# Designing a minibinder for a Chloroflexota bacterium ester cyclase

Target sequence: MTDTEANKALVRRFFDEVMNEGRLDLVDEIFAPEYVNRHAHPGQQPGPDGVRQLVTNVRRAFPDLVETVDDLVAEGDRVGLRLTLRGTHLGAFRGAEATGKRVEVMGMAIVRVEGDRIAEGWFFFDREAMWEQLGIDPPAR

Starting binder: MSRREEEELRRELIRVIRRMARSHSRSPRLFEAQLPRFSLSFLRALYRFWRVFIERSGSASPALRRDFERFRALARRRR

Folding the sequences together gives this model.
Amino acid sequence: MTDTEANKALVRRFFDEVMNEGRLDLVDEIFAPEYVNRHAHPGQQPGPDGVRQLVTNVRRAFPDLVETVDDLVAEGDRVGLRLTLRGTHLGAFRGAEATGKRVEVMGMAIVRVEGDRIAEGWFFFDREAMWEQLGIDPPAR
Amino acid sequence: MSRREEEELRRELIRVIRRMARSHSRSPRLFEAQLPRFSLSFLRALYRFWRVFIERSGSASPALRRDFERFRALARRRR
């Protein structure tokens, strides 16, 4: 497997096994200790602990969550991707109580891989579409 | 495609991606710093991903639409 193919596989493992299956035990294998999410919510911890916190919170809000990697490209130590998040809003999320509504929200990301772990990420989700589909006003910034 | 044409296409592509990142990111500066490091091929892939994102959101600003049109025009001129 080439370095770029290995980097793509690492990214797919995160979504397939951690996000979609809840395998939090894999987070330390996939993310570097010094991992930084450049678009982290202000209260998110750095490193693997922050990833576990994020995944736990999102899966509680959307227990049937599926994030599908729609497109993937790799070059050097970078992986770019487009993804679609689908789920039913059955738990509290960003201060909004469960609405019971289904969501389908697109996202994009670029990650930097260092060694065999993700070290840095830039994640972009269509937050406007999320709040529109939930039928609630977005929270104050 | 000539070297000059490639550089022009890169500049416009980076400009479009930068605008998209600024409209959807709380911390776009660090992301923007990465863009000059990418090949034209990688930037084209990112543009395609972000274009689908923007088109499906329905929230593209007039300025962003003009950027898309400019880039599409430049891309059509290449061989």

All structures and binding effects here are predictions from evaluating computer-built interfaces, not measurements.

## Ser27Pro

The starting binder is the first reference. Its loop residue Ser27 grazes target Arg38 and His39. What does proline do here?

Result: The variant scores below the reference. Pro27 only brushes target His39, and binder Arg26 loses its backbone partners, target His39 and Ala40. Proline may reshape the loop.

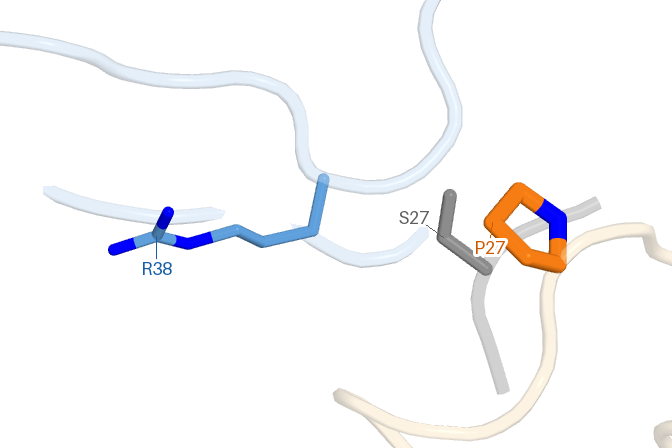
Ser27Pro near target Arg38, with the old side chain gray, the new one orange and target residues blue. Only one of the repeated predictions is pictured each time, with dashes for its possible hydrogen bonds; only those that persist from model to model count as bonds in the text.

## Ala45Ile

Binder Ala45, in helix 3, rests against target Val73. How does isoleucine fare?

Result: Computed binding goes down sharply, and no reliable pose emerges. The branched side chain probably lacks room.

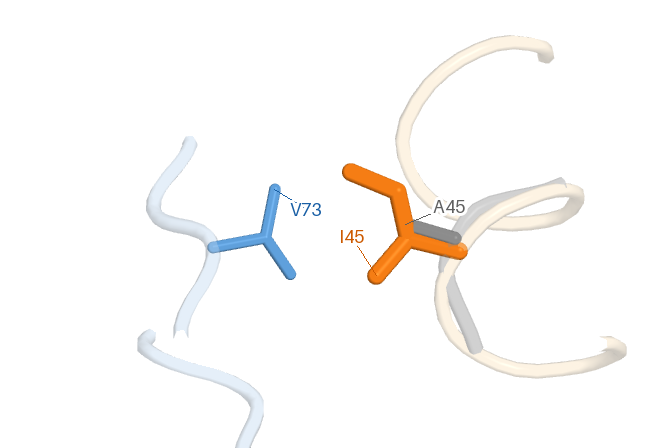
Ala45Ile, overlaid on the earlier pose, beside target Val73.

## Arg48Val

Binder Arg48, in helix 3, forms a salt bridge with target Asp71. What follows a swap to valine?

Result: The predicted loss is large and the pose uncertain. Valine cannot pair with aspartate and suits helices less well; either could matter.

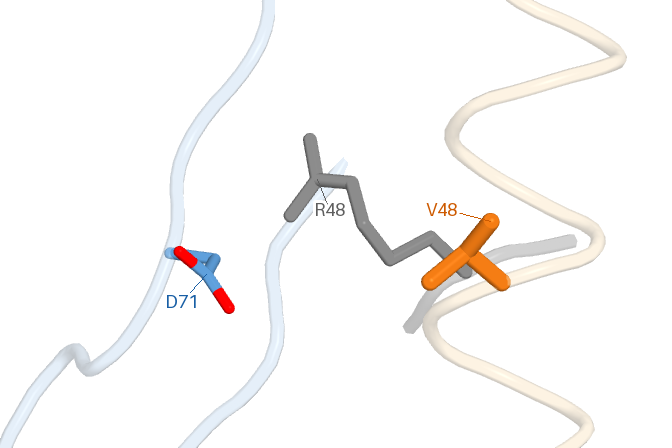
Arg48Val, overlaid on the earlier pose, beside target Asp71.

## Leu30Phe, Val52Phe and Arg56Gln

Binder Leu30, in helix 2, touches target Arg38. In helix 3, Val52 and Arg56 lie by target Arg82 and Met106. What do these swaps do together?

Result: They are predicted to impair binding. Without a dependable pose, contacts cannot show why.

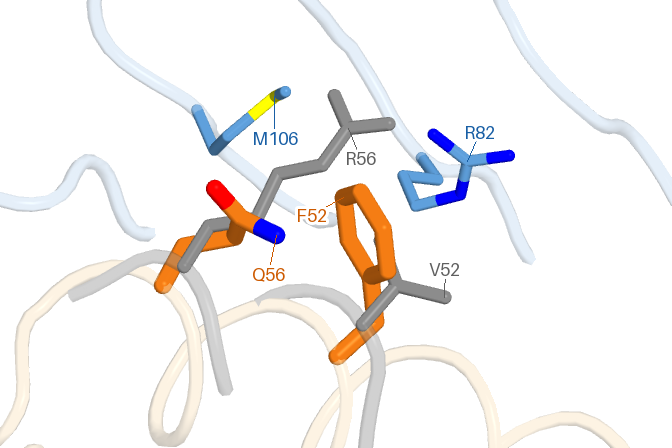
Val52Phe and Arg56Gln with target Arg82 and Met106.

## Leu30Ser

What if binder Leu30, against target Arg38, becomes serine?

Result: Computed binding goes up, and this variant becomes the reference. Ser30 hydrogen-bonds to target Trp122, which leucine's side chain cannot do, a likely source of the gain.

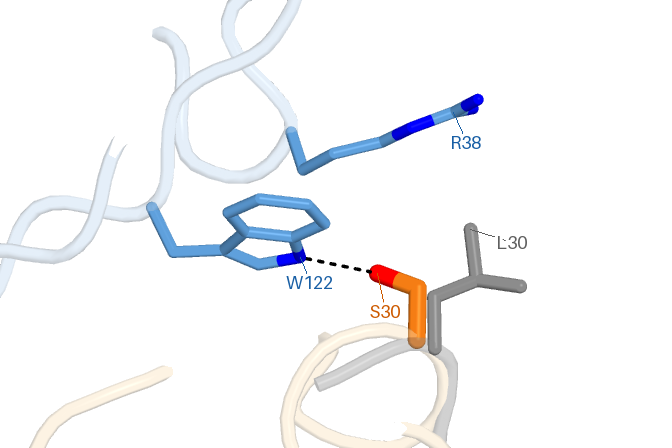
Leu30Ser with target Arg38 and Trp122.

## Leu46Phe

Binder Leu46, in helix 3, meets target Ile110. How does phenylalanine compare?

Result: The swap is expected to reduce affinity. Phe46 additionally reaches target Gly80, Met108 and Ala109, but binder Phe42 leaves target Arg78. The ring may displace its neighbors.

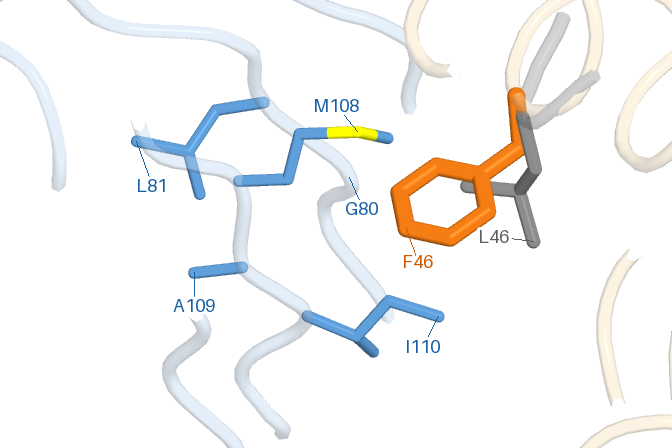
Leu46Phe with target Gly80, Met108, Ala109 and Ile110.

## His24Phe, Gln34Glu and Phe53Gln

Binder His24, in helix 1, touches target Phe124. Gln34, in helix 2, hydrogen-bonds to target Arg78, and Phe53, in helix 3, covers target Met106, Gly107 and Asp126. What happens when all three change?

Result: A predicted gain makes this the reference. Phe24 spreads over target residues 106–108 and 124–126, and Glu34 forms a salt bridge with target Arg78. Gln53 hydrogen-bonds to target Arg82 and the backbone of Leu83 and Gly107. Each looks complementary, but their contributions cannot be separated.

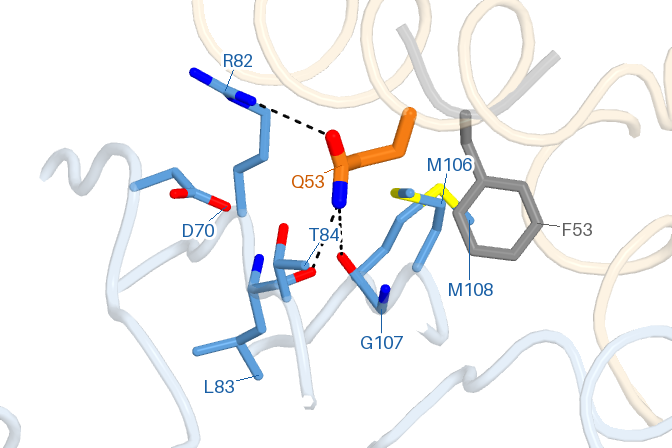
Phe53Gln with target Arg82, Leu83, Met106 and Gly107.

## Arg29Glu, Trp50Phe and Ile54Met

Binder Arg29, in helix 2, has no lasting target contact. In helix 3, Trp50 hydrogen-bonds to target Leu81's backbone and, like Ile54, touches target Met108. How does this combination fare?

Result: It scores below the reference. Glu29 stays out of contact, Phe50 lacks the hydrogen bond, Met54 leaves the target, and binder Phe24 covers less surface. No single swap can be blamed.

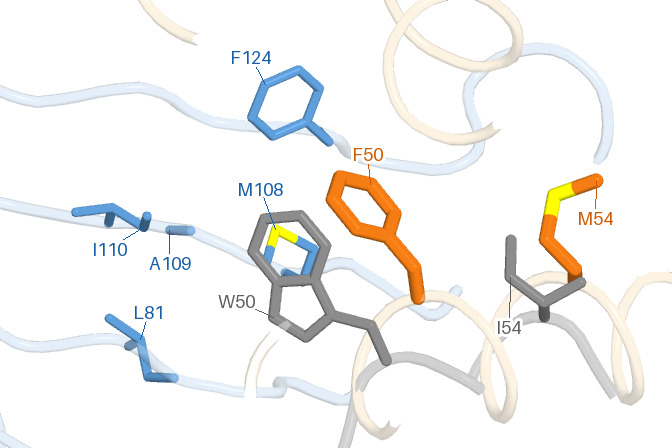
Trp50Phe and Ile54Met with target Leu81, Met108 and Phe124.

## Phe38Leu

Binder Phe38, in a loop, lies against target Arg78 and Ile110. What does leucine change?

Result: Computed binding goes down. Leu38 only skims both residues, suggesting that the ring is needed to fill this space.

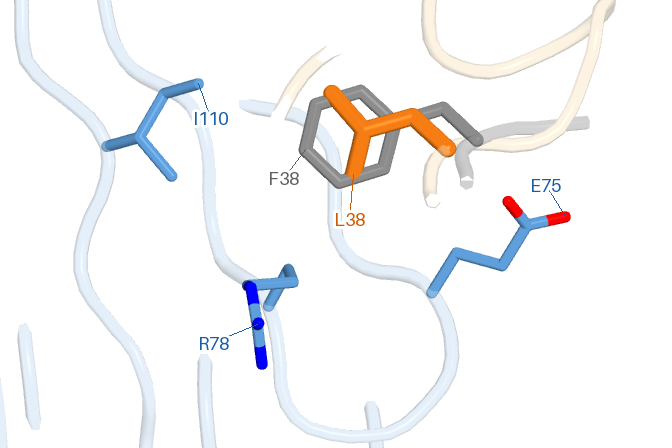
Phe38Leu with target Glu75, Arg78 and Ile110.

## Ala21Ser, Phe24Tyr, Ser30Asn and Val52Asn

Binder Ala21, in helix 1, and Phe24 touch target Phe124; Ser30 bonds to target Trp122, and Val52 meets target Arg82. What do more polar or larger side chains do?

Result: They are expected to reduce affinity greatly. Ser21 hardly reaches its partner, Tyr24 keeps only target Met106 and Asp126, Asn30 loses target Trp122, and Asn52 disengages. The losses probably add up.

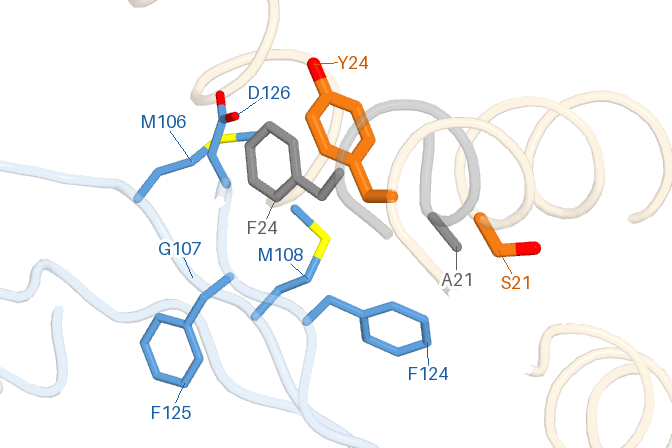
Phe24Tyr and Ala21Ser with target Met106, Phe124 and Asp126.

## Ile54Glu

Binder Ile54 sits against target Met108. What is the effect of glutamate?

Result: The variant scores far below the reference. Glu54 makes no lasting target contact, and binder Phe24 loses target Met106 and Gly107. As with methionine earlier, replacing isoleucine seems to loosen this hydrophobic cluster, and charge may compound that.

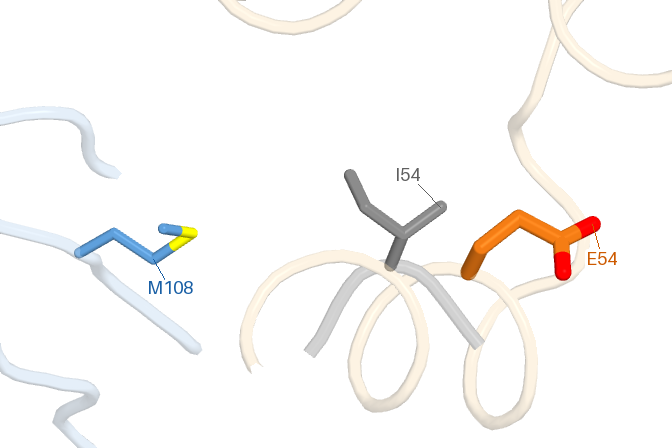
Ile54Glu beside target Met108.

## Phe24Arg, Pro28Leu and Ser30Tyr

Binder Phe24 and loop residue Pro28 both touch target Phe124, while Ser30 bonds to target Trp122. What follows these swaps?

Result: The predicted loss is large, with no trustworthy pose. Charge on a hydrophobic patch or added bulk could be responsible.

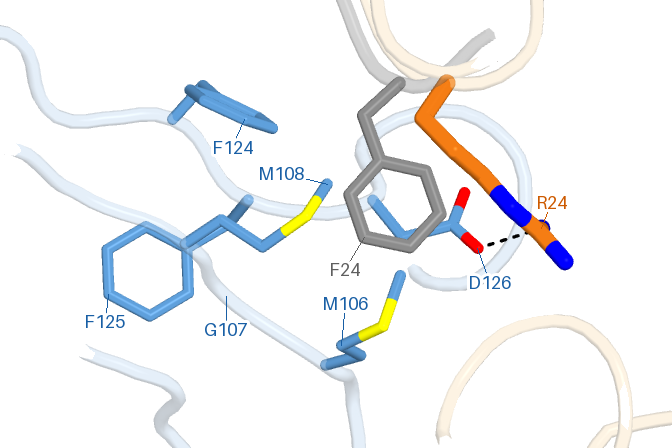
Phe24Arg with target Met106, Met108 and Phe124.

## Ser27Pro, Phe49Ile, Ser57Ala and Phe71Ile

Binder Ser27 now grazes target Phe124. In helix 3, Phe49 covers target residues 71–73 and Arg82, and Ser57 meets target Met106. Phe71, in helix 4, has no lasting target contact. How does this set compare?

Result: It is predicted to improve binding and becomes the reference. Pro27 settles against target Phe124, Ile49 trades target Leu72 for Leu81, Ala57 keeps target Met106, and Ile71 stays away. Binder Phe24 gains a backbone hydrogen bond with target Arg127. Proline scored below serine earlier, so either its setting matters or the other swaps outweigh it.

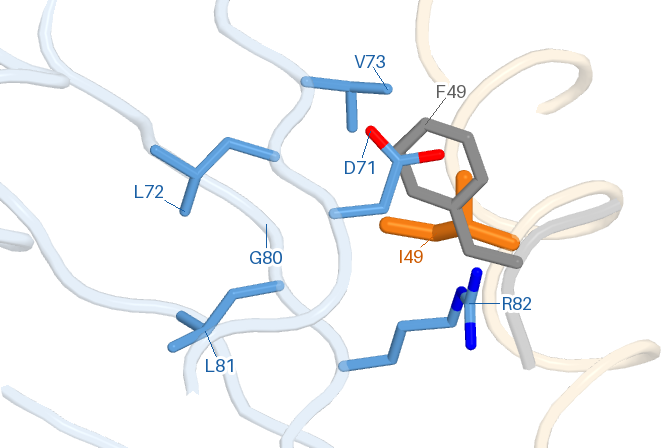
Phe49Ile with target Asp71, Val73, Leu81 and Arg82.

## Trp50Phe

Binder Trp50 bonds to target Leu81's backbone and touches target residues 108–110 and Phe124. What does phenylalanine do alone?

Result: Computed binding is essentially unchanged, so the reference stays. Phe50 keeps target Met108 and Ile110, suggesting that the hydrogen bond is dispensable here.

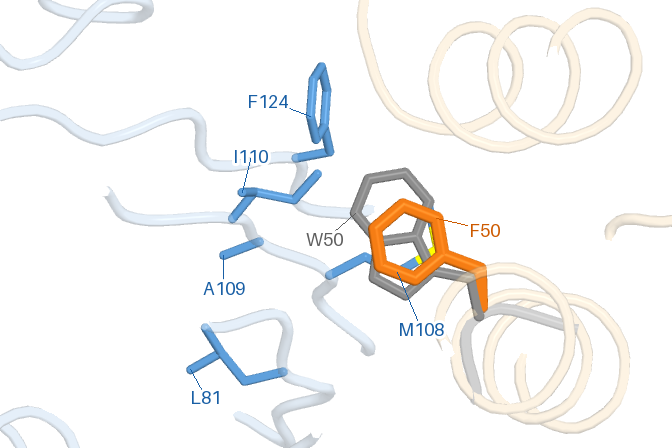
Trp50Phe with target Leu81, Met108, Ile110 and Phe124.

## Pro28Val

Binder Pro28 touches target Arg38, His39, Trp122 and Phe124. How does valine compare?

Result: It scores about level and is not kept. Val28 retains target His39 and Phe124, which may suffice.

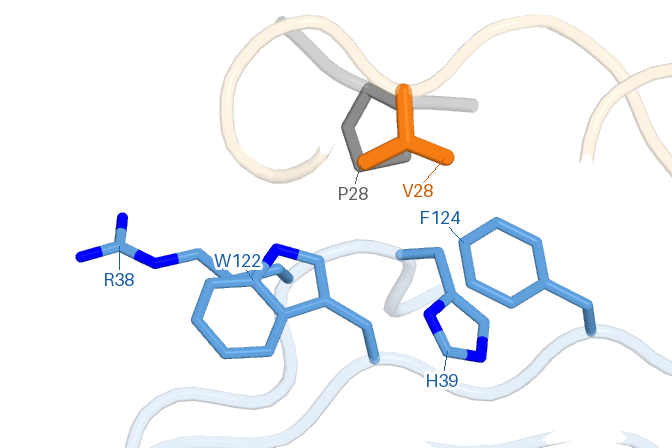
Pro28Val with target Arg38, His39, Trp122 and Phe124.

## Ser59Arg

Binder Ser59, in a loop, hydrogen-bonds to target Asp126. What does a positive charge do?

Result: There is no clear predicted change, and serine stays. Arg59 forms salt bridges with target Asp126 and Glu128, but the cost of shedding water may offset them.

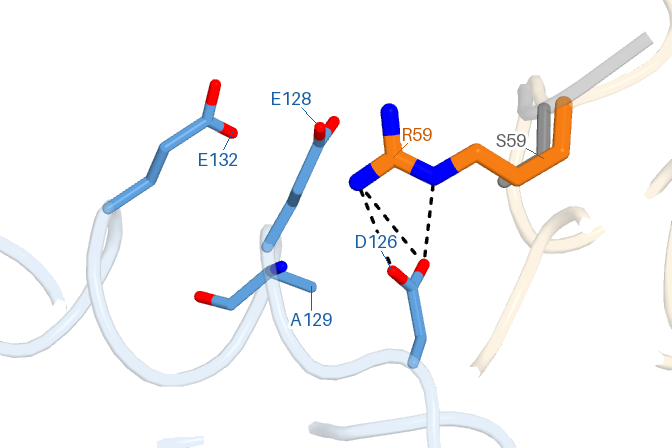
Ser59Arg with target Asp126 and Glu128.

## Phe24Met, Pro28Trp, Glu34Trp and Ile49Leu

Binder Phe24 and Pro28 touch target Phe124, Glu34 pairs with target Arg78, and Ile49 meets target Val73. What do these swaps bring?

Result: Computed binding goes down. Met24 covers the same patch without the bond to target Arg127, Trp28 loses target Phe124, and Leu49 loses target Val73. Trp34 touches more surface but forfeits the salt bridge. Extra contact apparently fails to repay these losses.

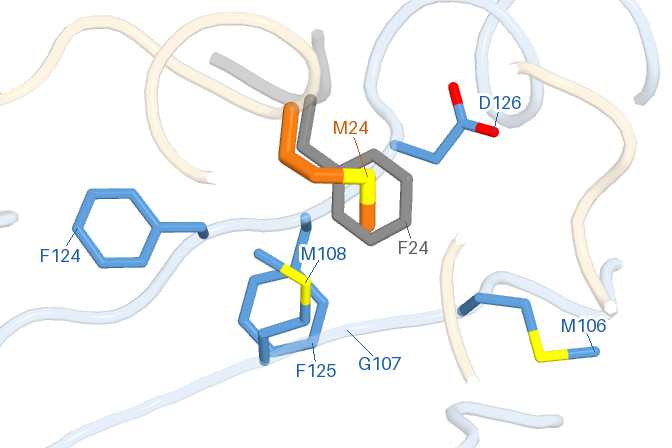
Phe24Met with target Met106, Met108 and Phe124.

## Ala21Gly

Binder Ala21 rests against target Phe124. What happens without its methyl group?

Result: The variant scores about the same and is not kept. Gly21 only grazes target Met108 and Phe124, so the methyl probably contributes little.

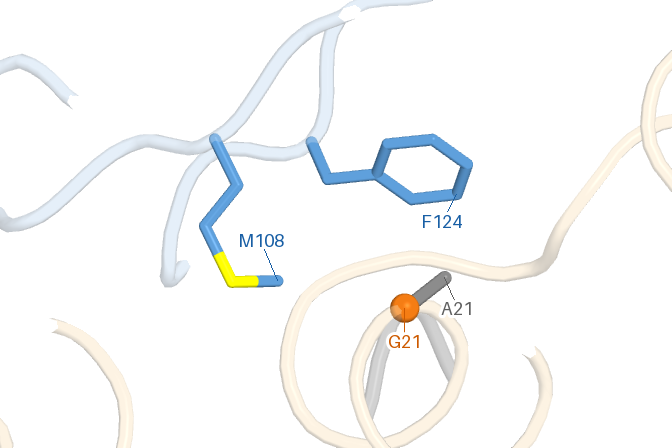
Ala21Gly with target Met108 and Phe124.

## What this target wants from a binder

The best design carries His24Phe, Ser27Pro, Leu30Ser, Gln34Glu, Phe49Ile, Phe53Gln, Ser57Ala and Phe71Ile, and its computed binding is far above the starting binder's.

Final binder: MSRREEEELRRELIRVIRRMARSFSRPPRSFEAELPRFSLSFLRALYRIWRVQIERAGSASPALRRDFERIRALARRRR

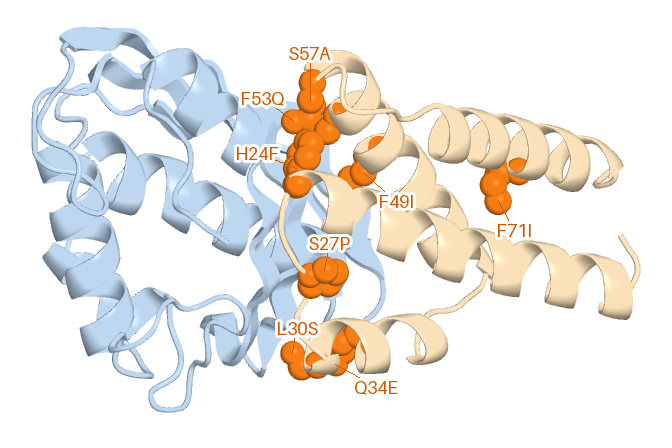
The final complex, with the target pale blue, the binder pale orange and changed side chains as orange spheres.

The predictions favor hydrophobic cover for the target's strands. Binder Phe24, Phe31, Trp50 and Ile54 cover the patch around target Met108 and Phe124, although position 50 also accepts phenylalanine. Binder Phe38 and Leu46 meet target Ile110, while Phe42, a small Ala45 and Ile49 meet target Val73.

They also favor matched polar partners: binder Ser30 for target Trp122, Glu34 for target Arg78, and Gln53 for target Arg82 and nearby backbone, though the last two are tested only in combination. Binder Arg48 is worth keeping, even though its starting salt bridge is absent from the final model.

The predictions argue against extra bulk at binder positions 45 and 46, leucine at 38, valine at 48 and glutamate at 54. Positions 21, 28 and 59 tolerate the single swaps tried, and added contacts alone do not ensure a predicted gain.